Reading a minibinder interface on a Corynebacterium S1 peptidase

At the heart of this site sits a serine, the residue that S1 peptidases use to cut peptide bonds. The target is a peptidase S1 domain-containing protein from Corynebacterium sp. CNJ-954, and the binder is a helical miniprotein of 69 residues. All structures and outcomes here are computed rather than measured, so every statement about binding is a computational prediction.

Target sequence: MRSMMKRATAAALTISLAGATPAIASAASTHAGDRIQITGDGAFGGNCTLNSIAKQGDTLYGVTSGHCFDESELGFTATGVKDASGDVLADVDDIAAGDNYYTNNGAVDDFAYFRLNDGVEVEDYISSSPGVLPFINGFFQSPEVEVAGYKDVSDLRVGQIVTKDGAMSGRTMGMVLDVNSNSKEVTAIIPAIGGDSGGPLYVVENGKAYIVGNLTGGSPLLFNIFDGTQQHISSAGLEAF

Starting binder: MDPSESLRESLESGELESFVAVLEEAAESSDEDYSKAARKVLEALRSKDPGNVFEILKAMSRLAKYTRI

Backbone model:
């Protein structure tokens, strides 16, 4: 089964027992390319994009860019992550400890993972909302593309066509301009805007996506820089879902 | 694969429509050098022989300013 945690599209299983008619509730859910919201006590945070789902044994992790969790950029201490519907994906005691991790050392060392709460439903595909730039995207969610895993930045070639899914600009395509195999970074000419951070840069082979990078920044709408996701995943002892 | 050939194939399939739209916005930039570079890219993409479009793109990228997003 390629979507081992796939939620039934029509099902919401939680029933309230408070002596009233049952209420239908849906579980929190996420996938690569989805919007996530970083939250904290007394604050509601900025939008970022989920890069991927990773795992270690039976434990599942959301992956995104590290600056999404950096207090100096966020403006508050992160204590949680919510999905696009406002449902809780993670409770974060300390993003720098325990089952969580982040780094934010410029464009090329900008990575985070956080443990997903039990019961969160995950999907094995990339898809994103159409974004806020109607001249770039239509009005529909991008088609689902199954994730097959990660690839190193050294597998990309200058001039290669690549794809990015982002929470704010949706799915965009572009071209690799530069690959730095030492720093594990990719520069691409590819549309992106604020809130797309963490979004997967990927290639499609045999109908499946291989995630290469997570979006860090760049010149908005055109030239963007991606951190090499695979080397961070490997260093953390994680693997693709 | 040749970068210019790959780019042409993607344009013919319609995969790069958002890329072209963003280039057209860049061509209207108040930064004269940047907008001129964007117009050169657009002309190269529309030509029968887009052989140098990749080098023009690289030159344009050197004029861009980095911003965290």

The binder's tail runs alongside target residues G217 and G218 and ends at that serine, S197. Helices 1, 2 and 4 rest on a largely nonpolar target surface that includes M175, I189 and F223. Each mutant is compared with the parent, meaning the best design so far. Substitutions always refer to the binder.

1. What happens with L23K and T67S together? L23, in helix 2, only grazes the target's L222, while T67, in the tail, forms a backbone hydrogen bond with the target's G218. Result: The mutant ranks worse, and the parent stays. No reliable binding pose emerges. Serine keeps the backbone atoms needed for that bond, so a charge beside a nonpolar patch is a plausible culprit, but the two substitutions cannot be separated.

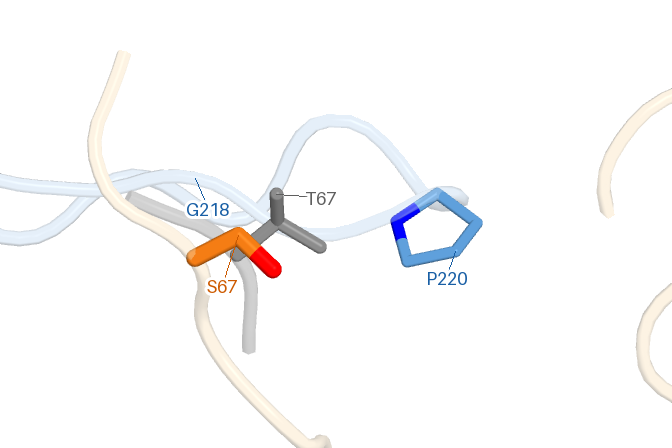
T67S near target residues G218 and P220, with the old side chain in gray, the new one in orange and the target's residues in blue. In every panel, a dashed line is a polar contact in that particular model; the text goes by what most predictions agree on, which may be fewer bonds.

2. Does it matter where a side chain branches, as in L57I? L57, in helix 4, lies against the target's I189. Result: Computed binding goes up sharply, and this mutant becomes the parent. I57 keeps I189 and also reaches the target's L177, which the binder's F54 stops touching. Since the two isomers are equal in size and similarly greasy, the gain probably comes from a shape that better fits between these strand residues.

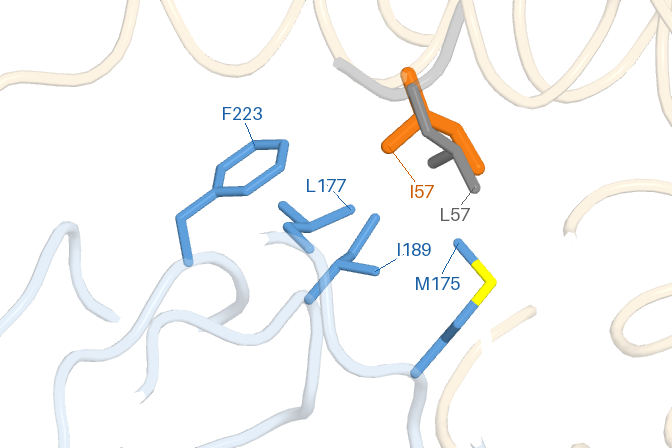
L57I among target residues M175, L177, I189 and F223.

3. How does helix 2 respond to E15K with L16A? Both original residues rest on the target's M173. Result: The pair is strongly disfavored by the calculation and is dropped. The model cannot place the binder with confidence. Alanine removes most of a nonpolar side chain while lysine reverses the charge next door, and either could unsettle this part of the interface.

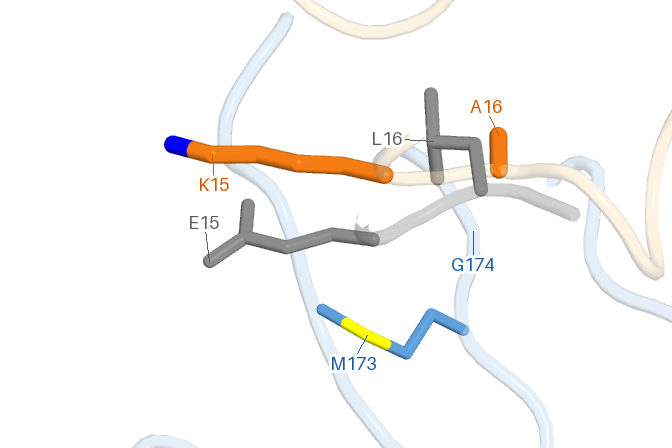
L16A and E15K beside target residues M173 and G174.

4. What does extra nonpolar bulk do in L23F plus S61I? In the parent, L23 contacts the target's L222, and S61, in helix 4, sits against the target's F223. Result: The mutant ranks far worse, leaving the parent in place. It has no dependable docked arrangement. Both side chains grow, so crowding at the interface or within the binder is a reasonable guess, though neither substitution can be blamed alone.

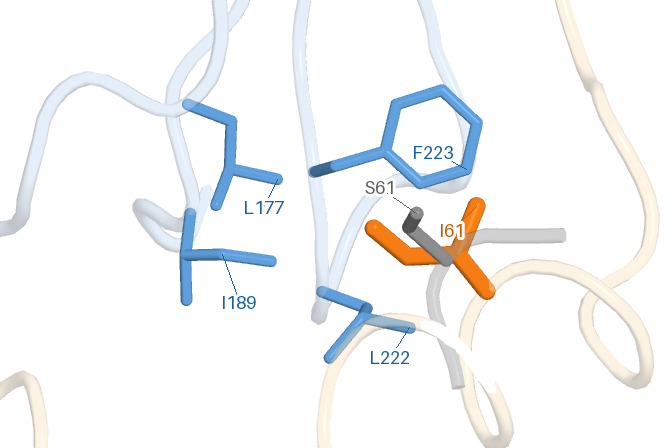
S61I near target residues L177, I189, L222 and F223.

5. Can one ring stand in for another, as in F19H? F19, in helix 2, leans on the target's I189. Result: The substitution is predicted to diminish binding greatly and is not kept. H19 touches the target's I189 and P191 and hydrogen-bonds to the backbone of M173 and I189. Meanwhile the binder's V22 and E25 lose the target's I136 and F135, respectively. The new hydrogen bonds may not repay the cost of taking a polar ring out of water and into nonpolar surroundings.

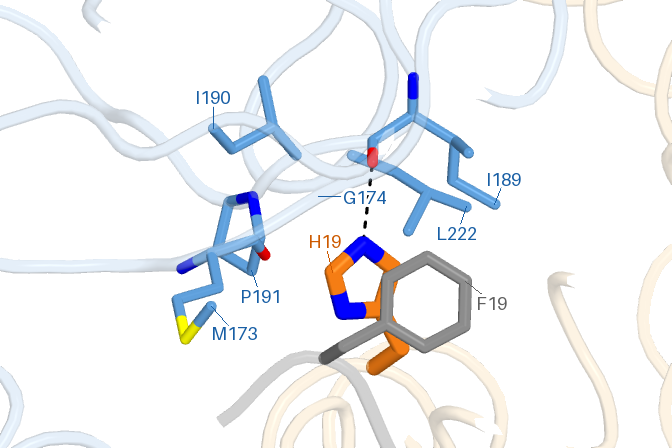
F19H with target residues M173, G174, I189, I190, P191 and L222.

6. What follows from L16Y on its own? L16, in helix 2, makes a nonpolar contact with the target's M173. Result: Computed binding goes down, so leucine stays. Y16 hardly reaches M173, and at the far end of the binder I69 loses a backbone hydrogen bond with the target's G195. A flat, rigid ring apparently cannot settle where leucine does, and it may shift the whole binder a little.

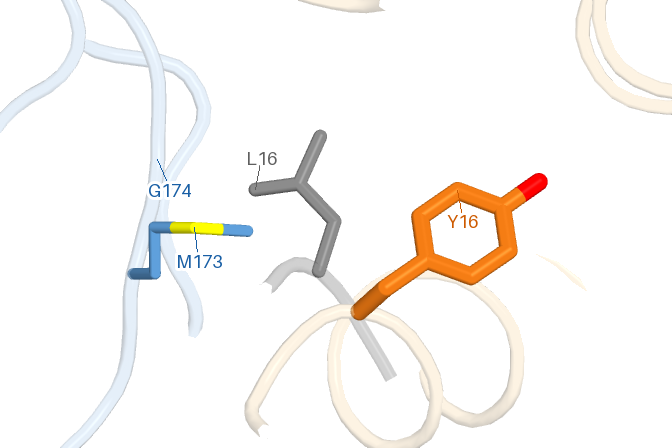
L16Y next to target residues M173 and G174.

7. How do L7M and F54S fare as a pair? L7, in helix 1, touches the target's M175, and F54, in helix 4, covers both M175 and the target's V158. Result: The calculation heavily disfavors this mutant, and the parent is retained. No trustworthy pose is found. Trading a large aromatic for a small polar residue is the more drastic change and would likely uncover this nonpolar patch, although methionine may share the blame.

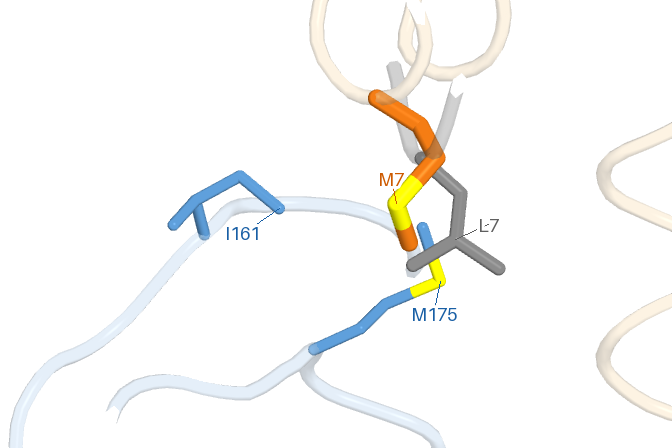
L7M beside target residues I161 and M175.

8. What is the effect of R68Q in the tail? R68 lies against the target's H67, forms salt bridges with its E73 and D110, and hydrogen-bonds to its N104 and the backbone of G106. Result: Computed binding drops steeply, and arginine is kept. The mutant cannot be docked with any certainty. Glutamine can still form hydrogen bonds, but it is shorter and neutral, which suggests that this acidic pocket needs arginine's reach and positive charge.

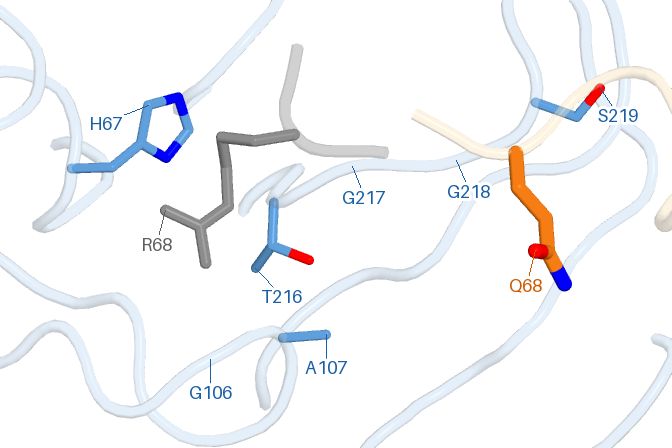
R68Q, laid onto the parent's pose, with target residues H67, G106, A107, T216, G217, G218 and S219.

9. Where do E25Q and F54L take the design? E25, in helix 2, touches the target's F135, while F54 spans the target's V158 and M175. Result: This combination ranks worse and is set aside. Q25 still meets F135, but L54 keeps only V158. The lost M175 contact makes the smaller side chain at 54 the likelier cause, though this mutant does not isolate it.

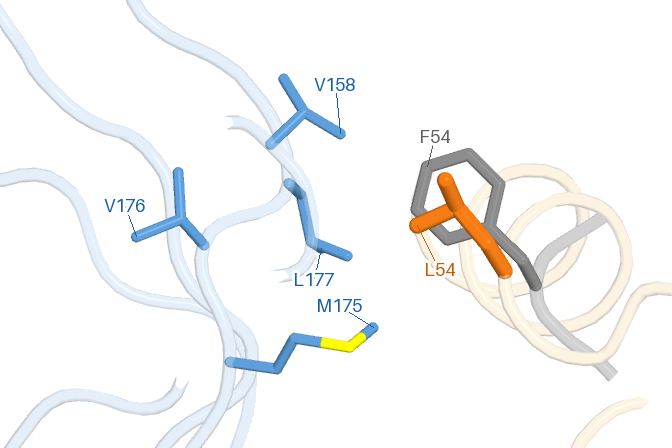
F54L near target residues V158, M175, V176 and L177.

10. What about two aspartates, S6D and E25D? S6, in helix 1, merely brushes the target's G159 and I161, and E25 rests on the target's F135. Result: The pair is predicted to diminish binding, so the parent stands. D6 forms a salt bridge with the target's R157, and the binder's K65 gains a backbone hydrogen bond to the target's S219. However, D25 leaves F135 and only skims the target's L221, while the binder's I69 loses its bond to the target's G195. An exposed salt bridge may be worth too little to offset those losses.

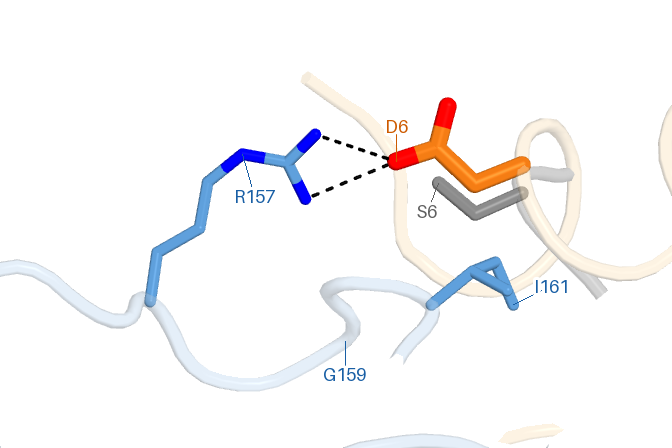
S6D with target residues R157, G159 and I161.

11. How does the interface take two leucines, V22L and F54L? V22, in helix 2, nestles among the target's I136, P191, L221 and L222, and F54 contacts the target's V158 and M175. Result: The mutant ranks far worse and is discarded. L22 keeps only P191 and L221, and L54 again misses M175. The binder's S18, A21 and L23 also lose their contacts with the target's I136, F135 and L222, respectively. That pattern suggests the longer side chain at 22 pries helix 2 away, adding to any cost of F54L.

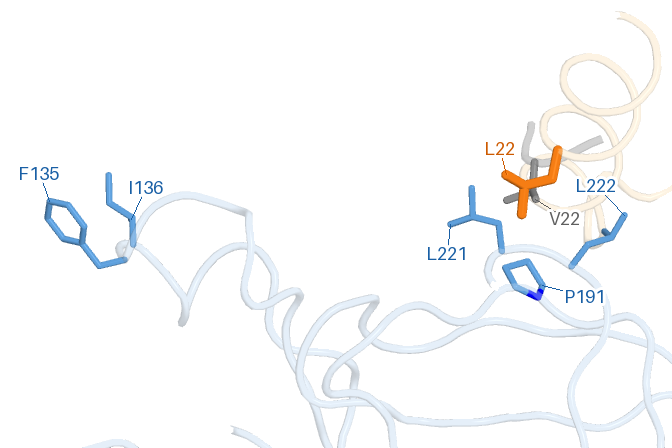
V22L among target residues F135, I136, P191, L221 and L222.

12. What happens when F19V removes the ring altogether? The parent's F19 sits on the target's I189. Result: Computed binding goes up, and the mutant is the new parent. V19 touches the target's I189 and P191. The binder's L16 now reaches the target's G174, F54 regains L177, and S6 hydrogen-bonds to the backbone of G159. Histidine produced several of these same contacts, so they cannot be the whole explanation. Valine probably suits the spot by being both compact and nonpolar.

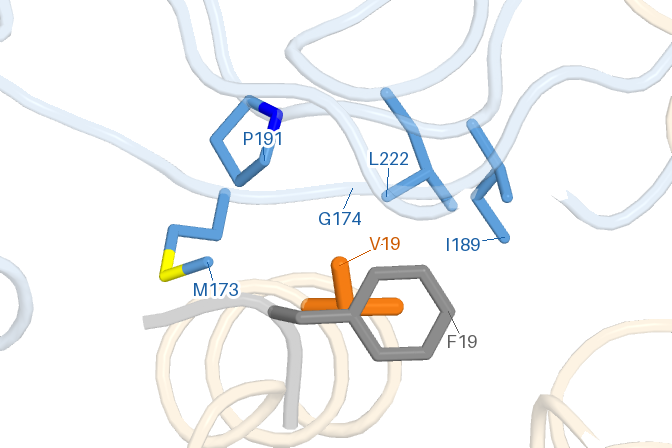
F19V with target residues M173, G174, I189, P191 and L222.

13. What does a long, charged side chain do in A21R? A21, in helix 2, touches the target's F135. Result: The ranking is essentially unchanged, and alanine stays. R21 keeps that contact and adds a hydrogen bond to the F135 backbone, while the binder's M60 picks up the target's L222. The cost of ordering a flexible side chain may cancel these gains.

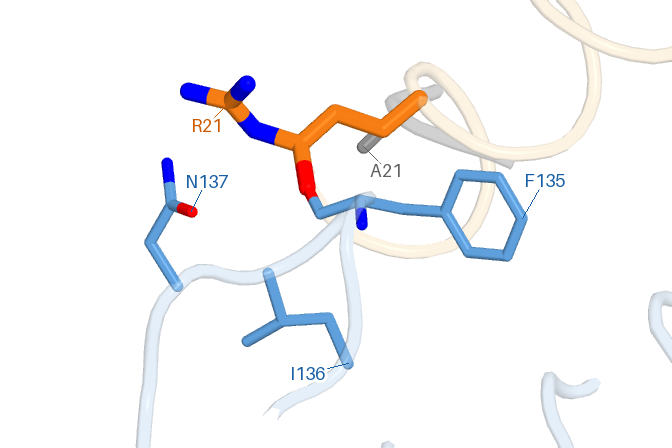
A21R beside target residues F135, I136 and N137.

14. How do E25V and T67G act together? E25 lies on the target's F135, and T67 pairs its backbone with the target's G218. Result: The mutant is favored by the calculation, and both substitutions carry forward. V25 and G67 preserve those interactions. The binder's Y66 moves from the target's G217 toward S219 and F223, and I69 loses the target's G194. Valine may suit an aromatic neighbor better than an acid does, and glycine may let the tail relax, but the credit cannot be divided.

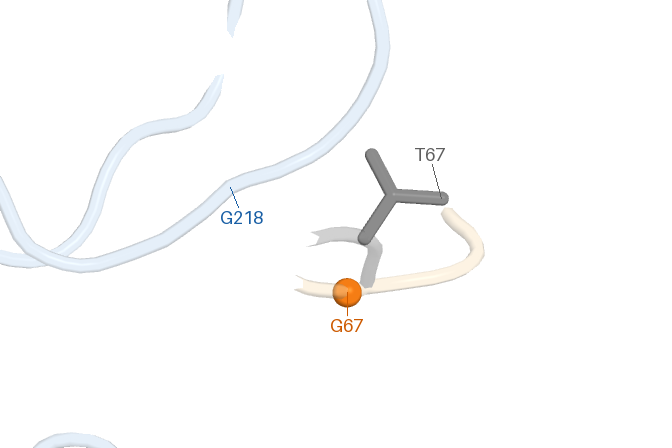
T67G next to target residue G218.

15. What comes of S6Q with R62K? S6 now hydrogen-bonds to the backbone of the target's G159, whereas R62, in helix 4, has no lasting contact with the target. Result: The pair is predicted to boost binding and becomes the parent. Q6 trades the hydrogen bond for contact with the target's I161 and M175, and K62 remains uninvolved. Glutamine's longer, neutral side chain is the more visible explanation, but an indirect effect of lysine is not excluded.

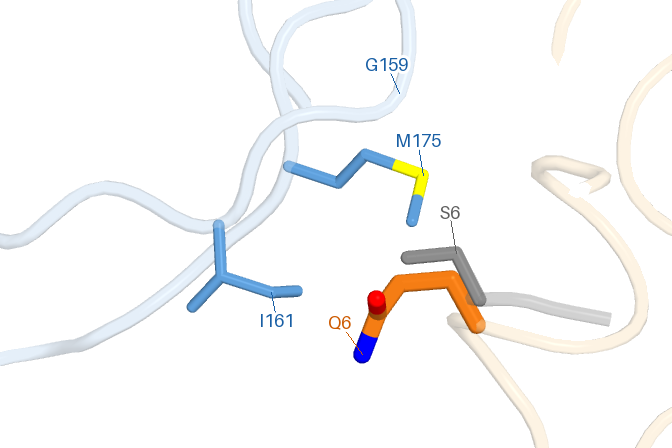
S6Q near target residues G159, I161 and M175.

16. How does the binder's C-terminal residue respond to I69H? I69 sits among the target's A192, I193, L215 and G217, with its backbone hydrogen-bonded to S197. Result: Computed binding holds about level, so isoleucine is retained. H69 keeps most of these contacts and adds hydrogen bonds to the target's N224 and the backbone of G194 and T216. The binder's R68 no longer presses against the target's E73. The new bonds may only just pay for burying a polar ring.

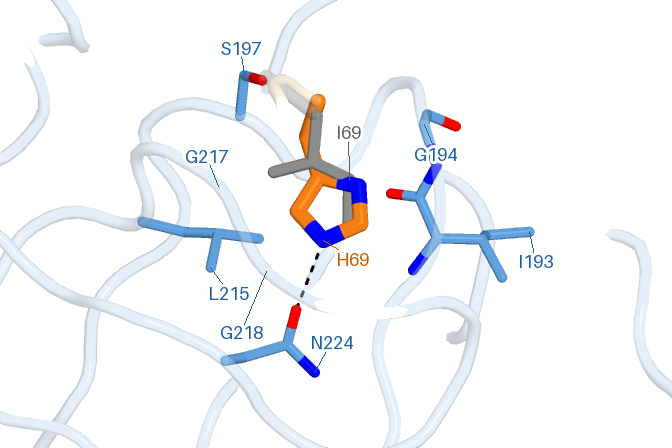
I69H among target residues I193, G194, S197, L215, G217, G218 and N224.

17. What do A59D and R68I do together? A59, in helix 4, makes no persistent target contact. R68 touches the target's H67, forms salt bridges with E73 and D110, and hydrogen-bonds to N104. Result: Computed binding falls sharply, and the parent is kept. D59 also stays off the target. I68 still touches H67 and E73 but makes none of the polar interactions, and the binder's Q6 loses the target's M175. Losing the charge at 68 is the likely cause, as with R68Q, though aspartate could also weaken helix 4.

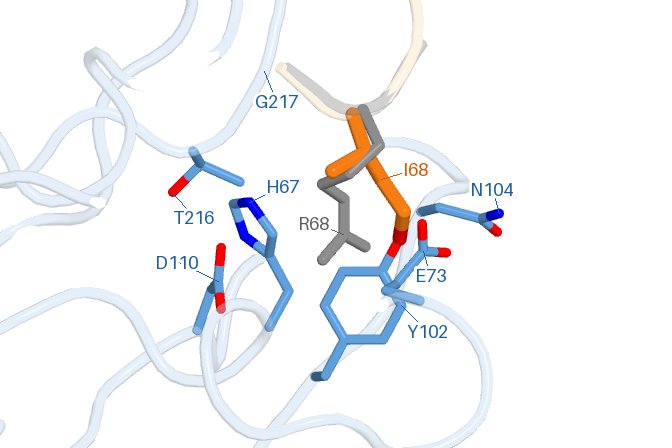
R68I with target residues H67, E73, Y102, N104, D110, T216 and G217.

The best design overall is mutant 15, which carries S6Q, F19V, E25V, L57I, R62K and T67G. It ranks far better than the starting binder, and its interface is predicted with confidence.

Final binder: MDPSEQLRESLESGELESVVAVLEVAAESSDEDYSKAARKVLEALRSKDPGNVFEIIKAMSKLAKYGRI

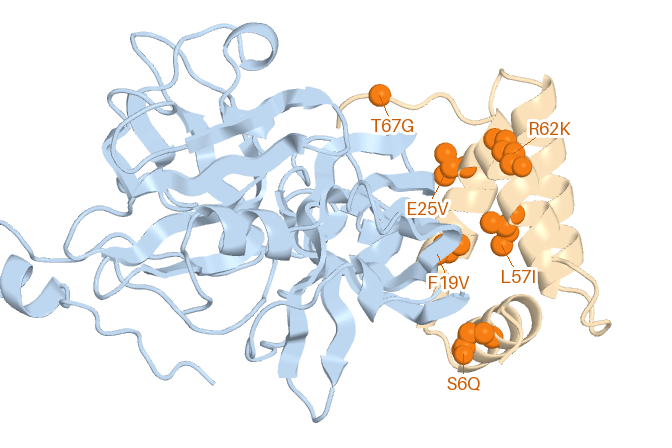
The whole final complex, with the target in pale blue, the binder in pale orange and the side chains that differ from the start as orange spheres.

What does this target want from a binder? In the tail, the predictions favor arginine at 68, facing the target's E73 and D110, and backbone hydrogen bonds from 67 to the target's G218 and from 69 to its S197. Position 69 accepts isoleucine or histidine about equally.

Along the helices, the predictions favor nonpolar side chains of a fitting shape: isoleucine at 57 against the target's L177 and I189, valine at 19 against I189 and P191, and leucine over tyrosine at 16 near M173 and G174. Evidence from paired substitutions also supports valine at 22 and phenylalanine at 54, the latter covering the target's V158 and M175. Glutamine at 6, valine at 25 and glycine at 67 are favored only as members of their pairs.

The calculations argue against removing the charge at 68, putting a polar ring at 19 and, less certainly, shrinking 54 or enlarging 22, 23 or 61. On this target, an added hydrogen bond or salt bridge is not enough by itself to raise predicted binding.